# Antibody mutations against a Bacillales winged helix-turn-helix regulator

Target, a winged helix-turn-helix transcriptional regulator from Bacillales: MTCVNDKGQLSPTQRKLLEVIDNNSLSIEKISEQTGLPMFKVRSNLREMNQNGIILEQDGLYRINP

Starting antibody Fv, numbered sequentially along each chain: VH: QVQLQQPGTELVNPGASLKMSCKTSGYNLTDAYIHWVKQTPGQGLEWIGAIIIEDGTTSYSQKFKGKATLTTDTSSSTAYMQLSSLTSEDSAVYYCARSKLLSLGYWGQGTSVTVSS VL: QIVLTQSPSSLAVSVGEKVTLSCKSSQSLLKPNNNYTFIAWYQQKSGRSPKLLLHWNSNRDSGVPDRFTGSGSGTDFTLTISSVKAEDLAVYYCQQQHNGVSTFGGGTKLEIK

Predicted starting complex, target first:
């Protein structure tokens, strides 16, 4: 499992996920499709990033938290 | 490829208002922010504010509230900044920039504004 | 409002030297509920628009040479150029973003002897 370290750095997986939702709001299914990552890995990373305030979820769509 | 087009120069009288444009193109425009940045000669960069082109949501630096007004025209993918009650202190280069992973990743070439005395 | 103070205001170095530029925030950029830091660095050459170098503290933008590295946490952040090239002559700015509002540091001018 990949986490943001205590210096606030993005993991390679987290960066890939953020790149597909950059200036865009996408569902988990679309994020998995566009990154090529399996759904369980996408879901677990999105949950962690949401809990850390990195992203927002609204109506099943995920975007970067400004 | 993301591109931002700005007019090159504007000469304006003191007390007037000026509305300048930033036409953007590229992908993923729905949630994209267009940021506006002021740079006076001999001084650094100052963030003015930002606007989402597709819905007009804005955020402003406290310093520029009342001075700058950000608007959009979604049909032309253009953001606008209006500066009111111009003085010589408003003479500067004004950049627009588009968000990239929340940073200012794509920049226009800037509009040089000179407020004549 | 968060103030970013960059130091030094200017410096001159020789090609091949290591350079460390400082950016200090007036308050911590770490929140209790957010293990995340929004700090970006920009390079601006004379007569040109700024160019994004690093974002999210230590992440290089596409095409930025690996001699540019970012680090720091809390209130103290640095940009390091491991071996300066003549083309690195520029002003360097740091920037933070917090709750949709952003500020820039005052810049550091890097000159080549």
């Amino acid at each position: 499992m990949t986490c943001v370290n205590d210096k606030g750095q993005l993991s390679p997986t987290q960066r890939k996920l953020l790149e597909v939702i950059d200036n865009n709001s996408l569902s988990i299914e679309k994020i998995s499709e566009q990154t090529g990552l399996p759904m369980f890995k996408v879901r677990s990373n999105l949950r962690e990033m949401n809990q850390n305030g990195i992203i927002l979820e609204q109506d099943g769509l995920y975007r970067i938290n400004p | 490829q993301v591109q931002l087009q700005q007019p090159g120069t504007e000469l304006v009288n003191p007390g007037a208002s000026l509305k300048m444009s930033c036409k953007t193109s590229g992908y993923n425009l729905t949630d994209a922010y267009i940021h506006w940045v002021k740079q006076t000669p001999g001084q650094g960069l100052e963030w003015i504010g930002a606007i989402i082109i597709e819905d007009g949501t804005t955020s402003y630096s406290q310093k520029f509230k009342g001075k700058a007004t950000l608007t959009t025209d979604t049909s032309s993918s253009t953001a606008y900044m209006q500066l009111s009650s111009l003085t010589s202190e408003d003479s500067a280069v004004y950049y627009c920039a588009r968000s990239k992973l929340l940073s200012l990743g794509y920049w226009g070439q800037g509009t040089s504004v000179t407020v004549s005395s | 409002q968060i103030v970013l103070t960059q130091s030094p205001s200017s410096l001159a170095v020789s090609v091949g030297e290591k350079v460390t530029l400082s950016c200090k925030s007036s308050q911590s950029l770490l929140k209790p509920n957010n293990n995340y830091t929004f700090i970006a660095w920009y390079q601006q050459k004379s007569g040109r628009s700024p160019k994004l170098l690093l974002h999210w503290n230590s992440n290089r933008d596409s095409g930025v040479p690996d001699r540019f590295t970012g680090s720091g946490s809390g209130t103290d952040f640095t940009l390091t150029i491991s071996s300066v090239k003549a083309e690195d002559l520029a002003v360097y700015y740091c920037q933070q973003q917090h709750n949709g509002v952003s500020t820039f540091g005052g810049g550091t001018k890097l000159e080549i002897k």

All structures and binding outcomes here are model predictions rather than measurements.

## CDR-H1 and the target's N23 loop

The first design combines heavy-chain A32L with light-chain G100M. The alanine rests against target N23, and the glycine, in CDR-L3, grazes target P66. The calculation favors the pair, and this design becomes the incumbent. Leucine stays against N23, methionine lies against P66, and heavy-chain T30 gains hydrogen bonds to the target loop. Either larger side chain may fill spare room.

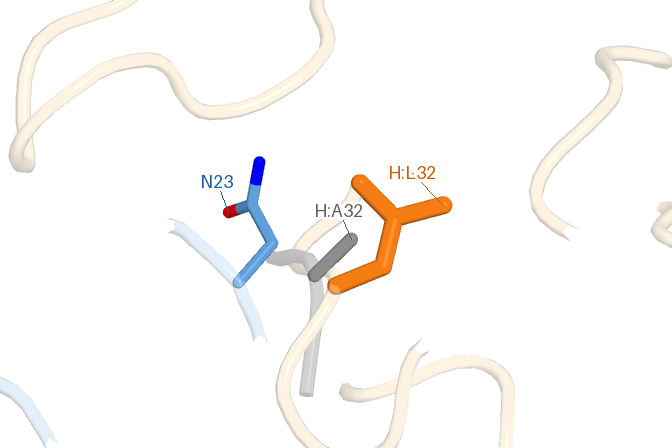
Heavy-chain A32L beside target N23, with the old side chain gray, the new one orange and the target blue. Throughout, dashed lines are the polar contacts of just the one model drawn; the text counts only contacts that most of the models share.

Next come heavy-chain S99Q, at a CDR-H3 serine that hydrogen-bonds to target N23 through backbone and side chain, and light-chain L30Y, which has no lasting target contact. This design is disfavored. Glutamine keeps only the backbone bond, perhaps because it is too long to stand in for the hydroxyl. The tyrosine makes no stable contact.

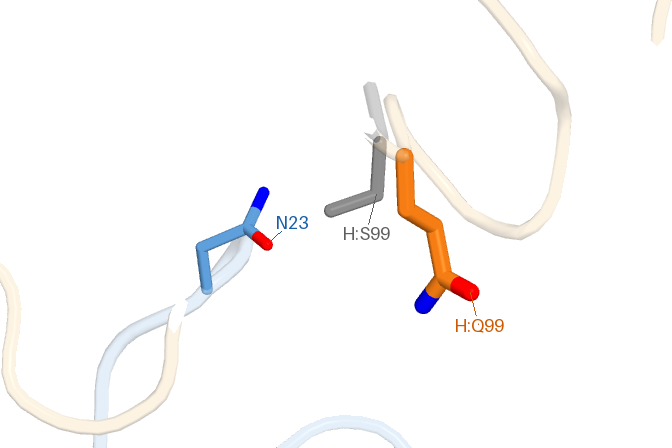
Heavy-chain S99Q with target N23.

Heavy-chain L32E and L102F replace leucines touching target N23 and I64, respectively. The calculation strongly disfavors them. No reliable complex emerges, so contacts cannot explain the result, though a partly buried charge or an oversized ring could be responsible.

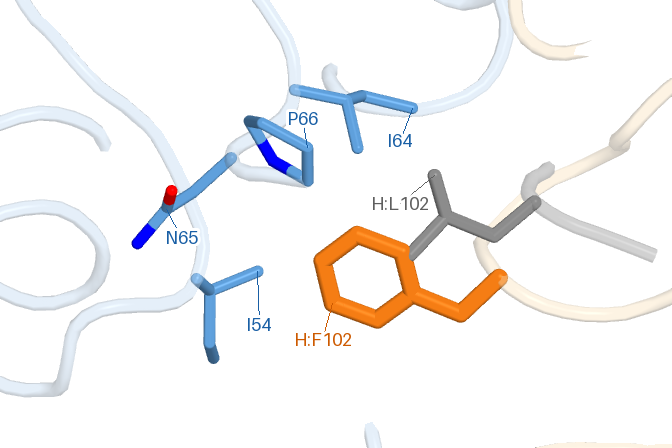
Heavy-chain L102F near target I54, I64, N65 and P66.

Heavy-chain D31H changes an aspartate that touches target N23 and N24, hydrogen-bonds to S25 and forms a salt bridge with R63. It comes with light-chain S58N, at a serine bonded to target Q9. The calculation has no clear preference, so the incumbent stays. Histidine keeps the backbone bond to N23 and lies against N23 and R63, while asparagine only brushes Q9. The lost polar bonds appear dispensable or compensated.

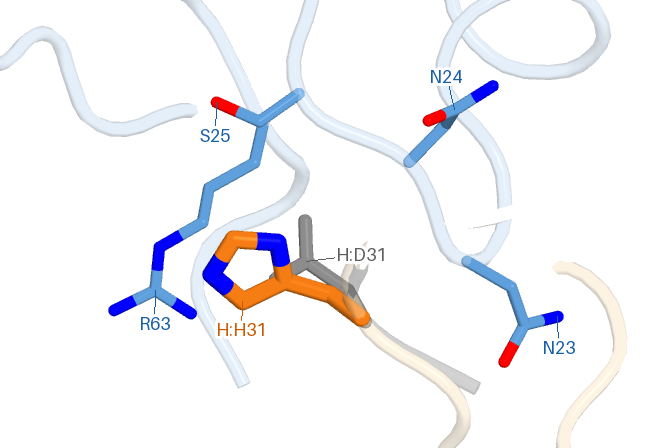
Heavy-chain D31H with target N23, N24, S25 and R63.

Heavy-chain L29M and Y33R alter a leucine against target N24 and a tyrosine hydrogen-bonded to target R63. The result is disfavored. Methionine hardly reaches N24, and arginine bonds to N23 instead of R63. Heavy-chain T30 and D31 lose hydrogen bonds to the target loop, suggesting that CDR-H1 sits less well.

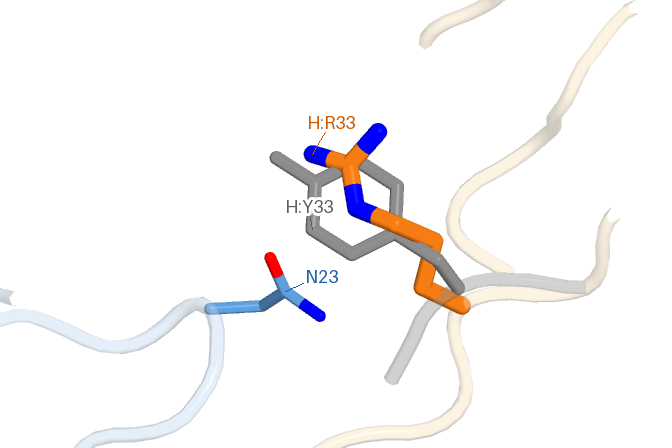
Heavy-chain Y33R with target N23, the old binder overlaid on the new pose.

## The light-chain edge and heavy-chain positions 29 to 32

Light-chain N35T changes a CDR-L1 residue that shares a backbone hydrogen bond with target G8, and light-chain N57L changes a CDR-L2 residue with no persistent contact. The design is neither favored nor disfavored, and is not kept. Threonine touches target V4 and bonds to N52, while leucine skims K7. This looks like an even exchange of contacts.

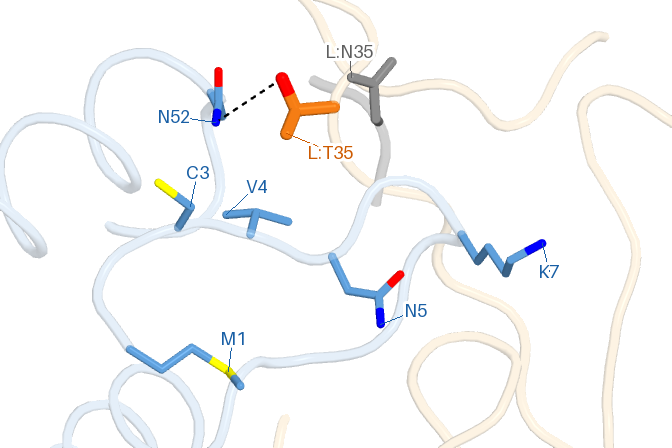
Light-chain N35T among target M1, C3, V4, N5, K7 and N52.

Heavy-chain L29F, at the leucine against target N24, is paired with heavy-chain D31H, which again removes the salt bridge to target R63. The calculation favors this design, and both mutations enter the incumbent. Phenylalanine lies against N23. Histidine keeps the backbone bond to N23, touches N23, S25 and R63, and hydrogen-bonds to R63. Flat rings may cover this polar loop well. D31H brought no gain alongside light-chain S58N, so its value may depend on the phenylalanine.

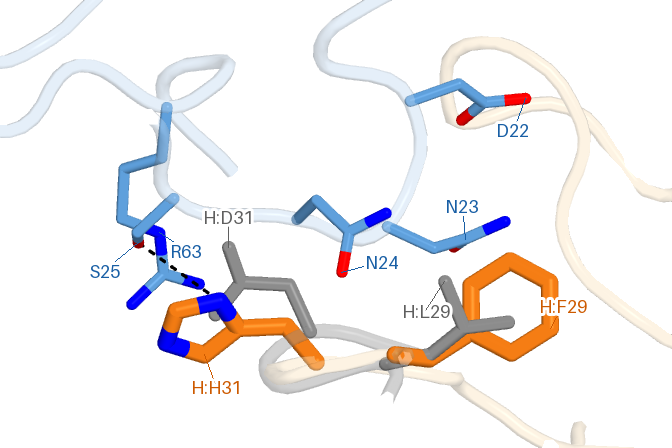
Heavy-chain D31H and L29F with target D22, N23, N24, S25 and R63.

Heavy-chain F29L, H31D and L32A return three residues that touch target N23 to their starting identities. The reversal is strongly disfavored. Leucine has no lasting contact, aspartate touches N23 and N24 without histidine's hydrogen bonds, and alanine still meets N23. Heavy-chain T30 also loses bonds to the loop. Only position 32 separates this sequence from the first design, so the size of the drop suggests that leucine there matters.

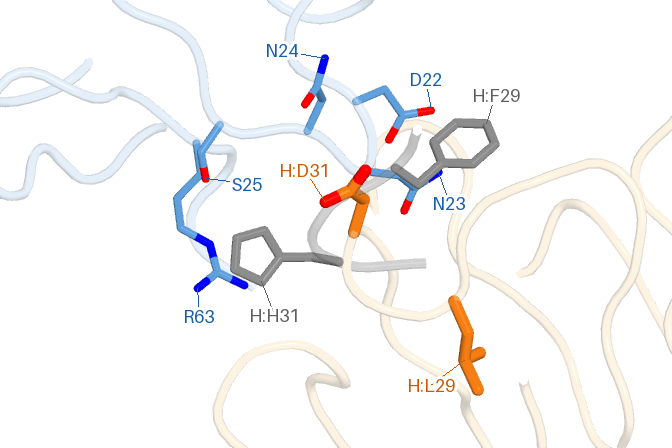
Heavy-chain H31D and F29L with target D22, N23, N24, S25 and R63.

Heavy-chain F29K and L32Q put polar side chains in place of two hydrophobic ones against target N23. The calculation disfavors the swap. Lysine touches N23 and bonds to the backbone of target D22, but glutamine makes only glancing contact. Heavy-chain H31 loses its packing against N23, and heavy-chain S99 its side-chain bond. Close nonpolar cover of N23 may be worth more than the added hydrogen bonds.

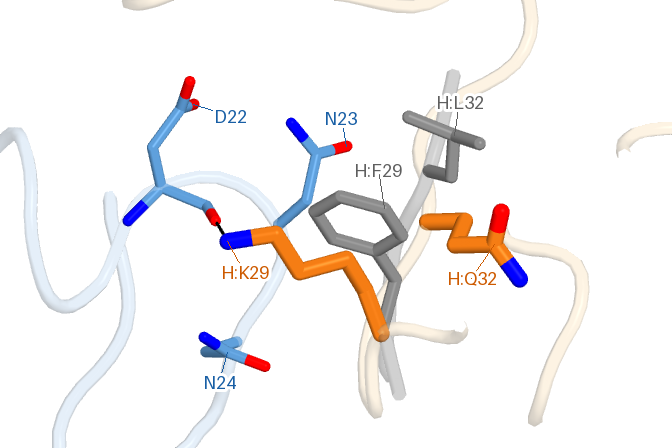
Heavy-chain F29K and L32Q with target D22, N23 and N24.

Heavy-chain H31D, at the histidine against target N23, S25 and R63, is now combined with light-chain M100G, at the methionine against target P66. This pair is disfavored by the calculation. Aspartate regains the S25 bonds and the R63 salt bridge, and glycine forms a backbone bond with P66. These apparently fail to replace the surface covered by the larger side chains, although the two effects cannot be separated here.

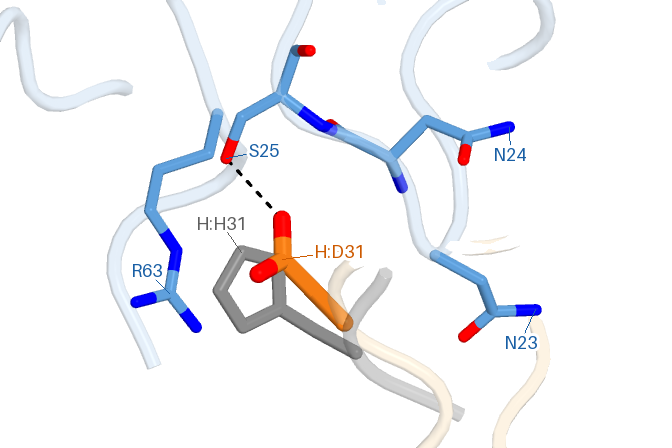
Heavy-chain H31D with target N23, N24, S25 and R63.

## The target's I54 patch and heavy-chain position 30

Three mutations come together: heavy-chain T30Y, light-chain Y36H and light-chain S58N. The threonine hydrogen-bonds along target N23 to S25. The tyrosine touches target G53 and I54 and bonds to the N65 backbone, and the serine bonds to the target K7 backbone. The calculation is indifferent, and the incumbent stands. The new tyrosine keeps the backbone bonds to N23 and N24, histidine retains only the I54 contact, and asparagine preserves the K7 bond. Enough of the original arrangement seems to survive.

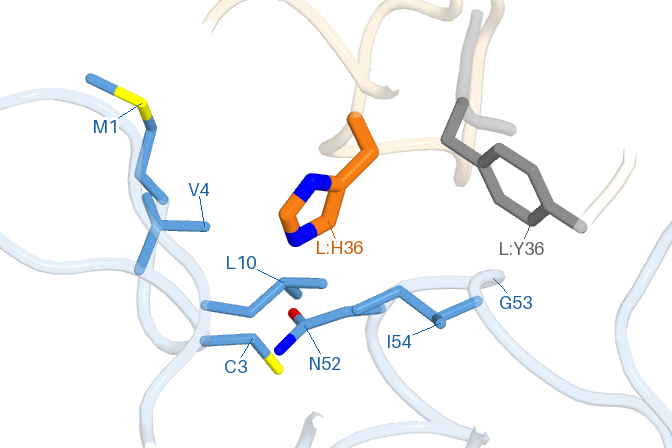
Light-chain Y36H among target M1, C3, V4, L10, N52, G53 and I54.

Light-chain Y36I and S58N change the same tyrosine, against target G53 and I54, and the same serine, bonded to target K7. Favored by the calculation, this design becomes the incumbent. Isoleucine gives up the N65 bond but nestles against target V4 and I54, and asparagine keeps the K7 bond. A branched aliphatic side chain plausibly suits these hydrophobic neighbors, though neither mutation is tested alone.

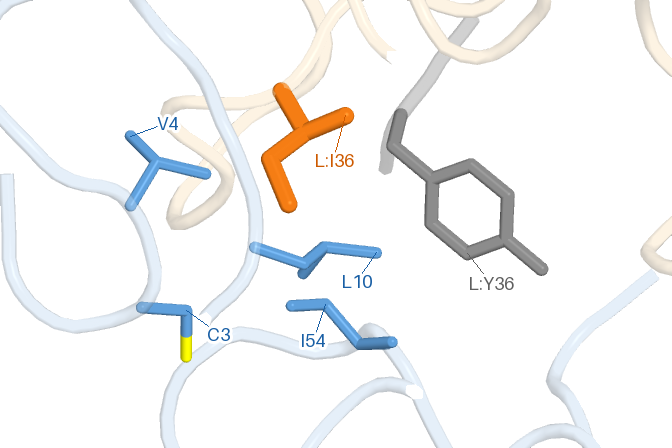
Light-chain Y36I with target C3, V4, L10 and I54, the old binder overlaid on the new pose.

Heavy-chain T30N and Y33H join light-chain N58S. The threonine bonds along target N23 to S25, the tyrosine lightly touches target N23, R63 and P66, and the asparagine bonds to target K7. The calculation disfavors the set. Histidine touches P66 and bonds to N23 through its backbone, but serine loses K7. Heavy-chain N30 lacks the backbone bond to N23, and heavy-chain H31 no longer packs against that residue, which may loosen the loop's fit.

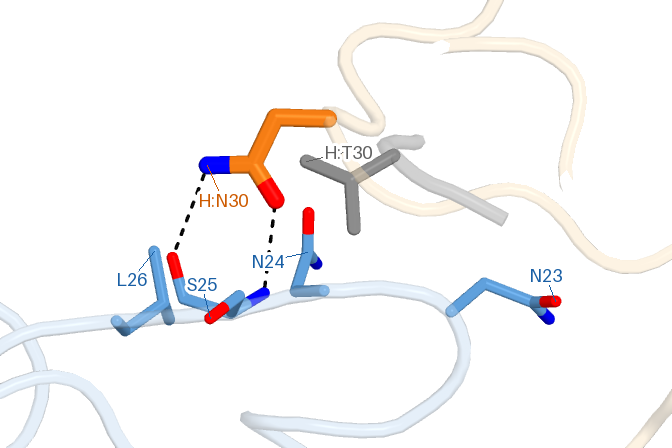
Heavy-chain T30N with target N23, N24, S25 and L26.

Heavy-chain T30N and light-chain N58S are then tried without Y33H, at the same contacts with the target's N23 loop and K7. This design is also disfavored, so the histidine is not needed for the decline. Serine keeps the K7 bond this time, while the losses at N23 recur. That points tentatively to position 30, though light-chain N59 also loses its packing against target L10.

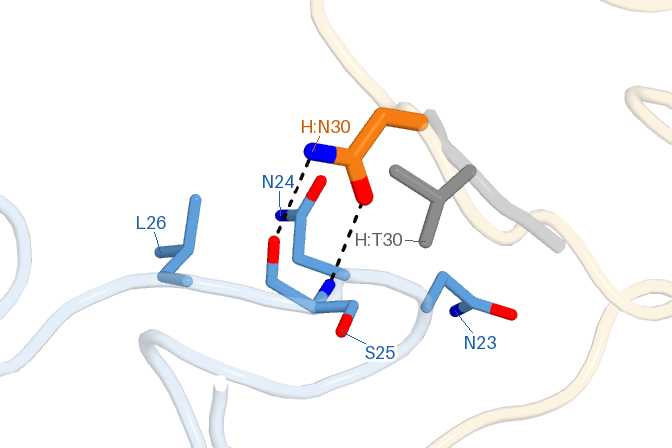
Heavy-chain T30N beside the target loop residues N23, N24, S25 and L26.

## Around target N23, P66 and the L18 helix

Heavy-chain L32F and S99A alter the leucine resting against target N23 and the serine whose backbone bonds to it. The design is heavily disfavored. The model cannot place the antibody reliably, leaving the cause uncertain. Crowding by the ring and loss of the hydroxyl are both possible.

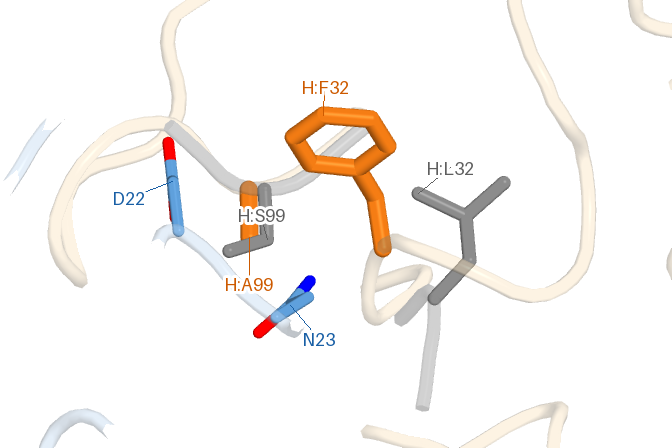
Heavy-chain L32F and S99A near target D22 and N23.

Heavy-chain T30K and Y33K are combined with light-chain F38Y. The threonine bonds along target N23 to S25, the tyrosine grazes target N23, R63 and P66, and the phenylalanine has no regular contact. The calculation favors the trio, and all three pass into the incumbent. Heavy-chain K30 keeps only the backbone bond to N23, heavy-chain K33 brushes N23, and light-chain Y38 just reaches target G53 and I54. Heavy-chain H31 gains a bond to target S25 but loses one to N24. These contacts do not readily explain the gain.

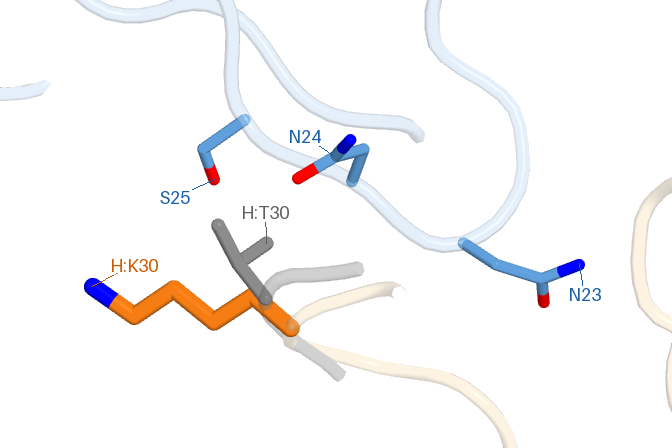
Heavy-chain T30K with target N23, N24 and S25.

Heavy-chain I52V shortens a CDR-H2 residue with no sustained target contact, and light-chain M100G removes the side chain against target P66. The calculation sees little difference, and the incumbent is retained. Neither new residue holds a contact, so packing against P66 seems to contribute little in this setting.

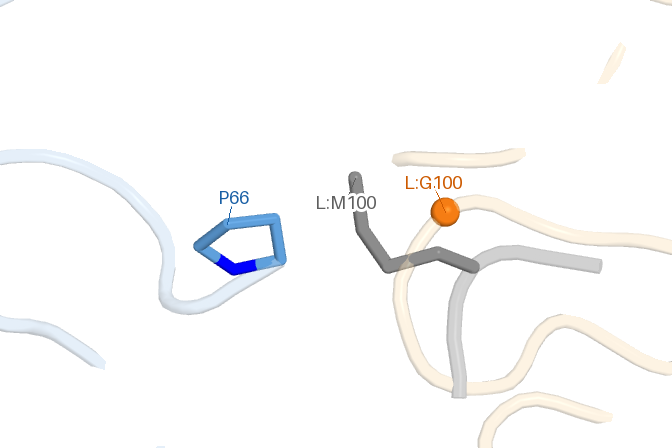
Light-chain M100G with target P66.

Heavy-chain K30R changes the lysine whose backbone bonds to target N23. With it, heavy-chain L101A trims a leucine that lies against target L18, E19 and D22 and bonds to D22 through its backbone. This design is strongly disfavored, and no dependable binding mode is predicted. Losing the leucine's broad contact is the likelier cause, but the arginine cannot be excluded.

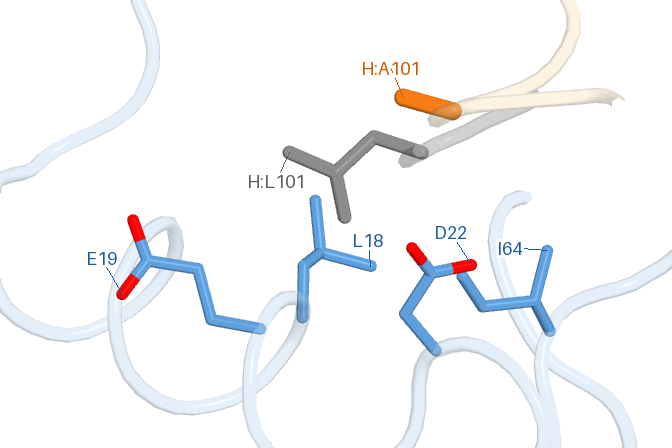
Heavy-chain L101A near target L18, E19, D22 and I64.

## The resulting interface

The best design overall carries heavy-chain L29F, T30K, D31H, A32L and Y33K, plus light-chain Y36I, F38Y, S58N and G100M. The calculation strongly favors it over the start and is confident in its interface.

Final sequence: VH: QVQLQQPGTELVNPGASLKMSCKTSGYNFKHLKIHWVKQTPGQGLEWIGAIIIEDGTTSYSQKFKGKATLTTDTSSSTAYMQLSSLTSEDSAVYYCARSKLLSLGYWGQGTSVTVSS VL: QIVLTQSPSSLAVSVGEKVTLSCKSSQSLLKPNNNITYIAWYQQKSGRSPKLLLHWNNNRDSGVPDRFTGSGSGTDFTLTISSVKAEDLAVYYCQQQHNMVSTFGGGTKLEIK

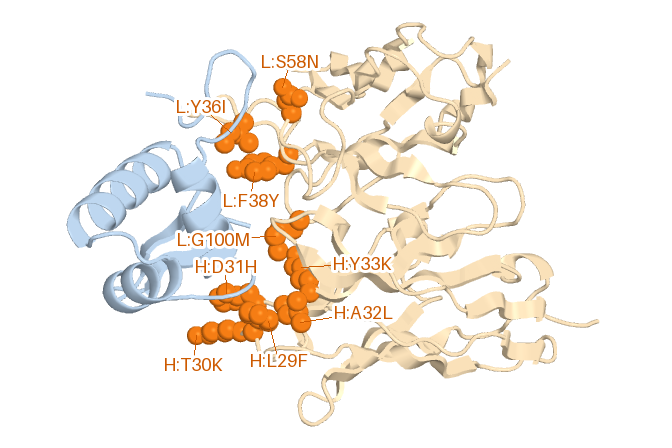
The whole final complex, with the target pale blue, the binder pale orange and side chains that differ from the start as orange spheres.

The predictions favor close cover of target N23, with heavy-chain phenylalanine at 29, histidine at 31 and leucine at 32. Backbone hydrogen bonds from heavy-chain 30 and 31 complete the fit, along with a small hydroxyl side chain at heavy-chain 99. Designs with threonine, tyrosine or lysine at heavy-chain 30 can keep the N23 bond, whereas both with asparagine lose it.

On the target's hydrophobic surface, the predictions favor keeping heavy-chain L101 against L18 and heavy-chain L102 against I64, with light-chain I36 against V4 and I54. Light-chain W56, never mutated, spans target L10, L18, I54 and I64. Nearby, light-chain N58 and N59 supply polar side chains that bond to the target backbone at K7, G8 and L10. Light-chain methionine at 100 appears optional.

The calculation disfavors designs that replace heavy-chain L32 or S99, shrink heavy-chain L101 or enlarge heavy-chain L102, though each such mutation comes with others. It also gives no reason to trade packing around target N23 for extra hydrogen bonds or a salt bridge to target R63.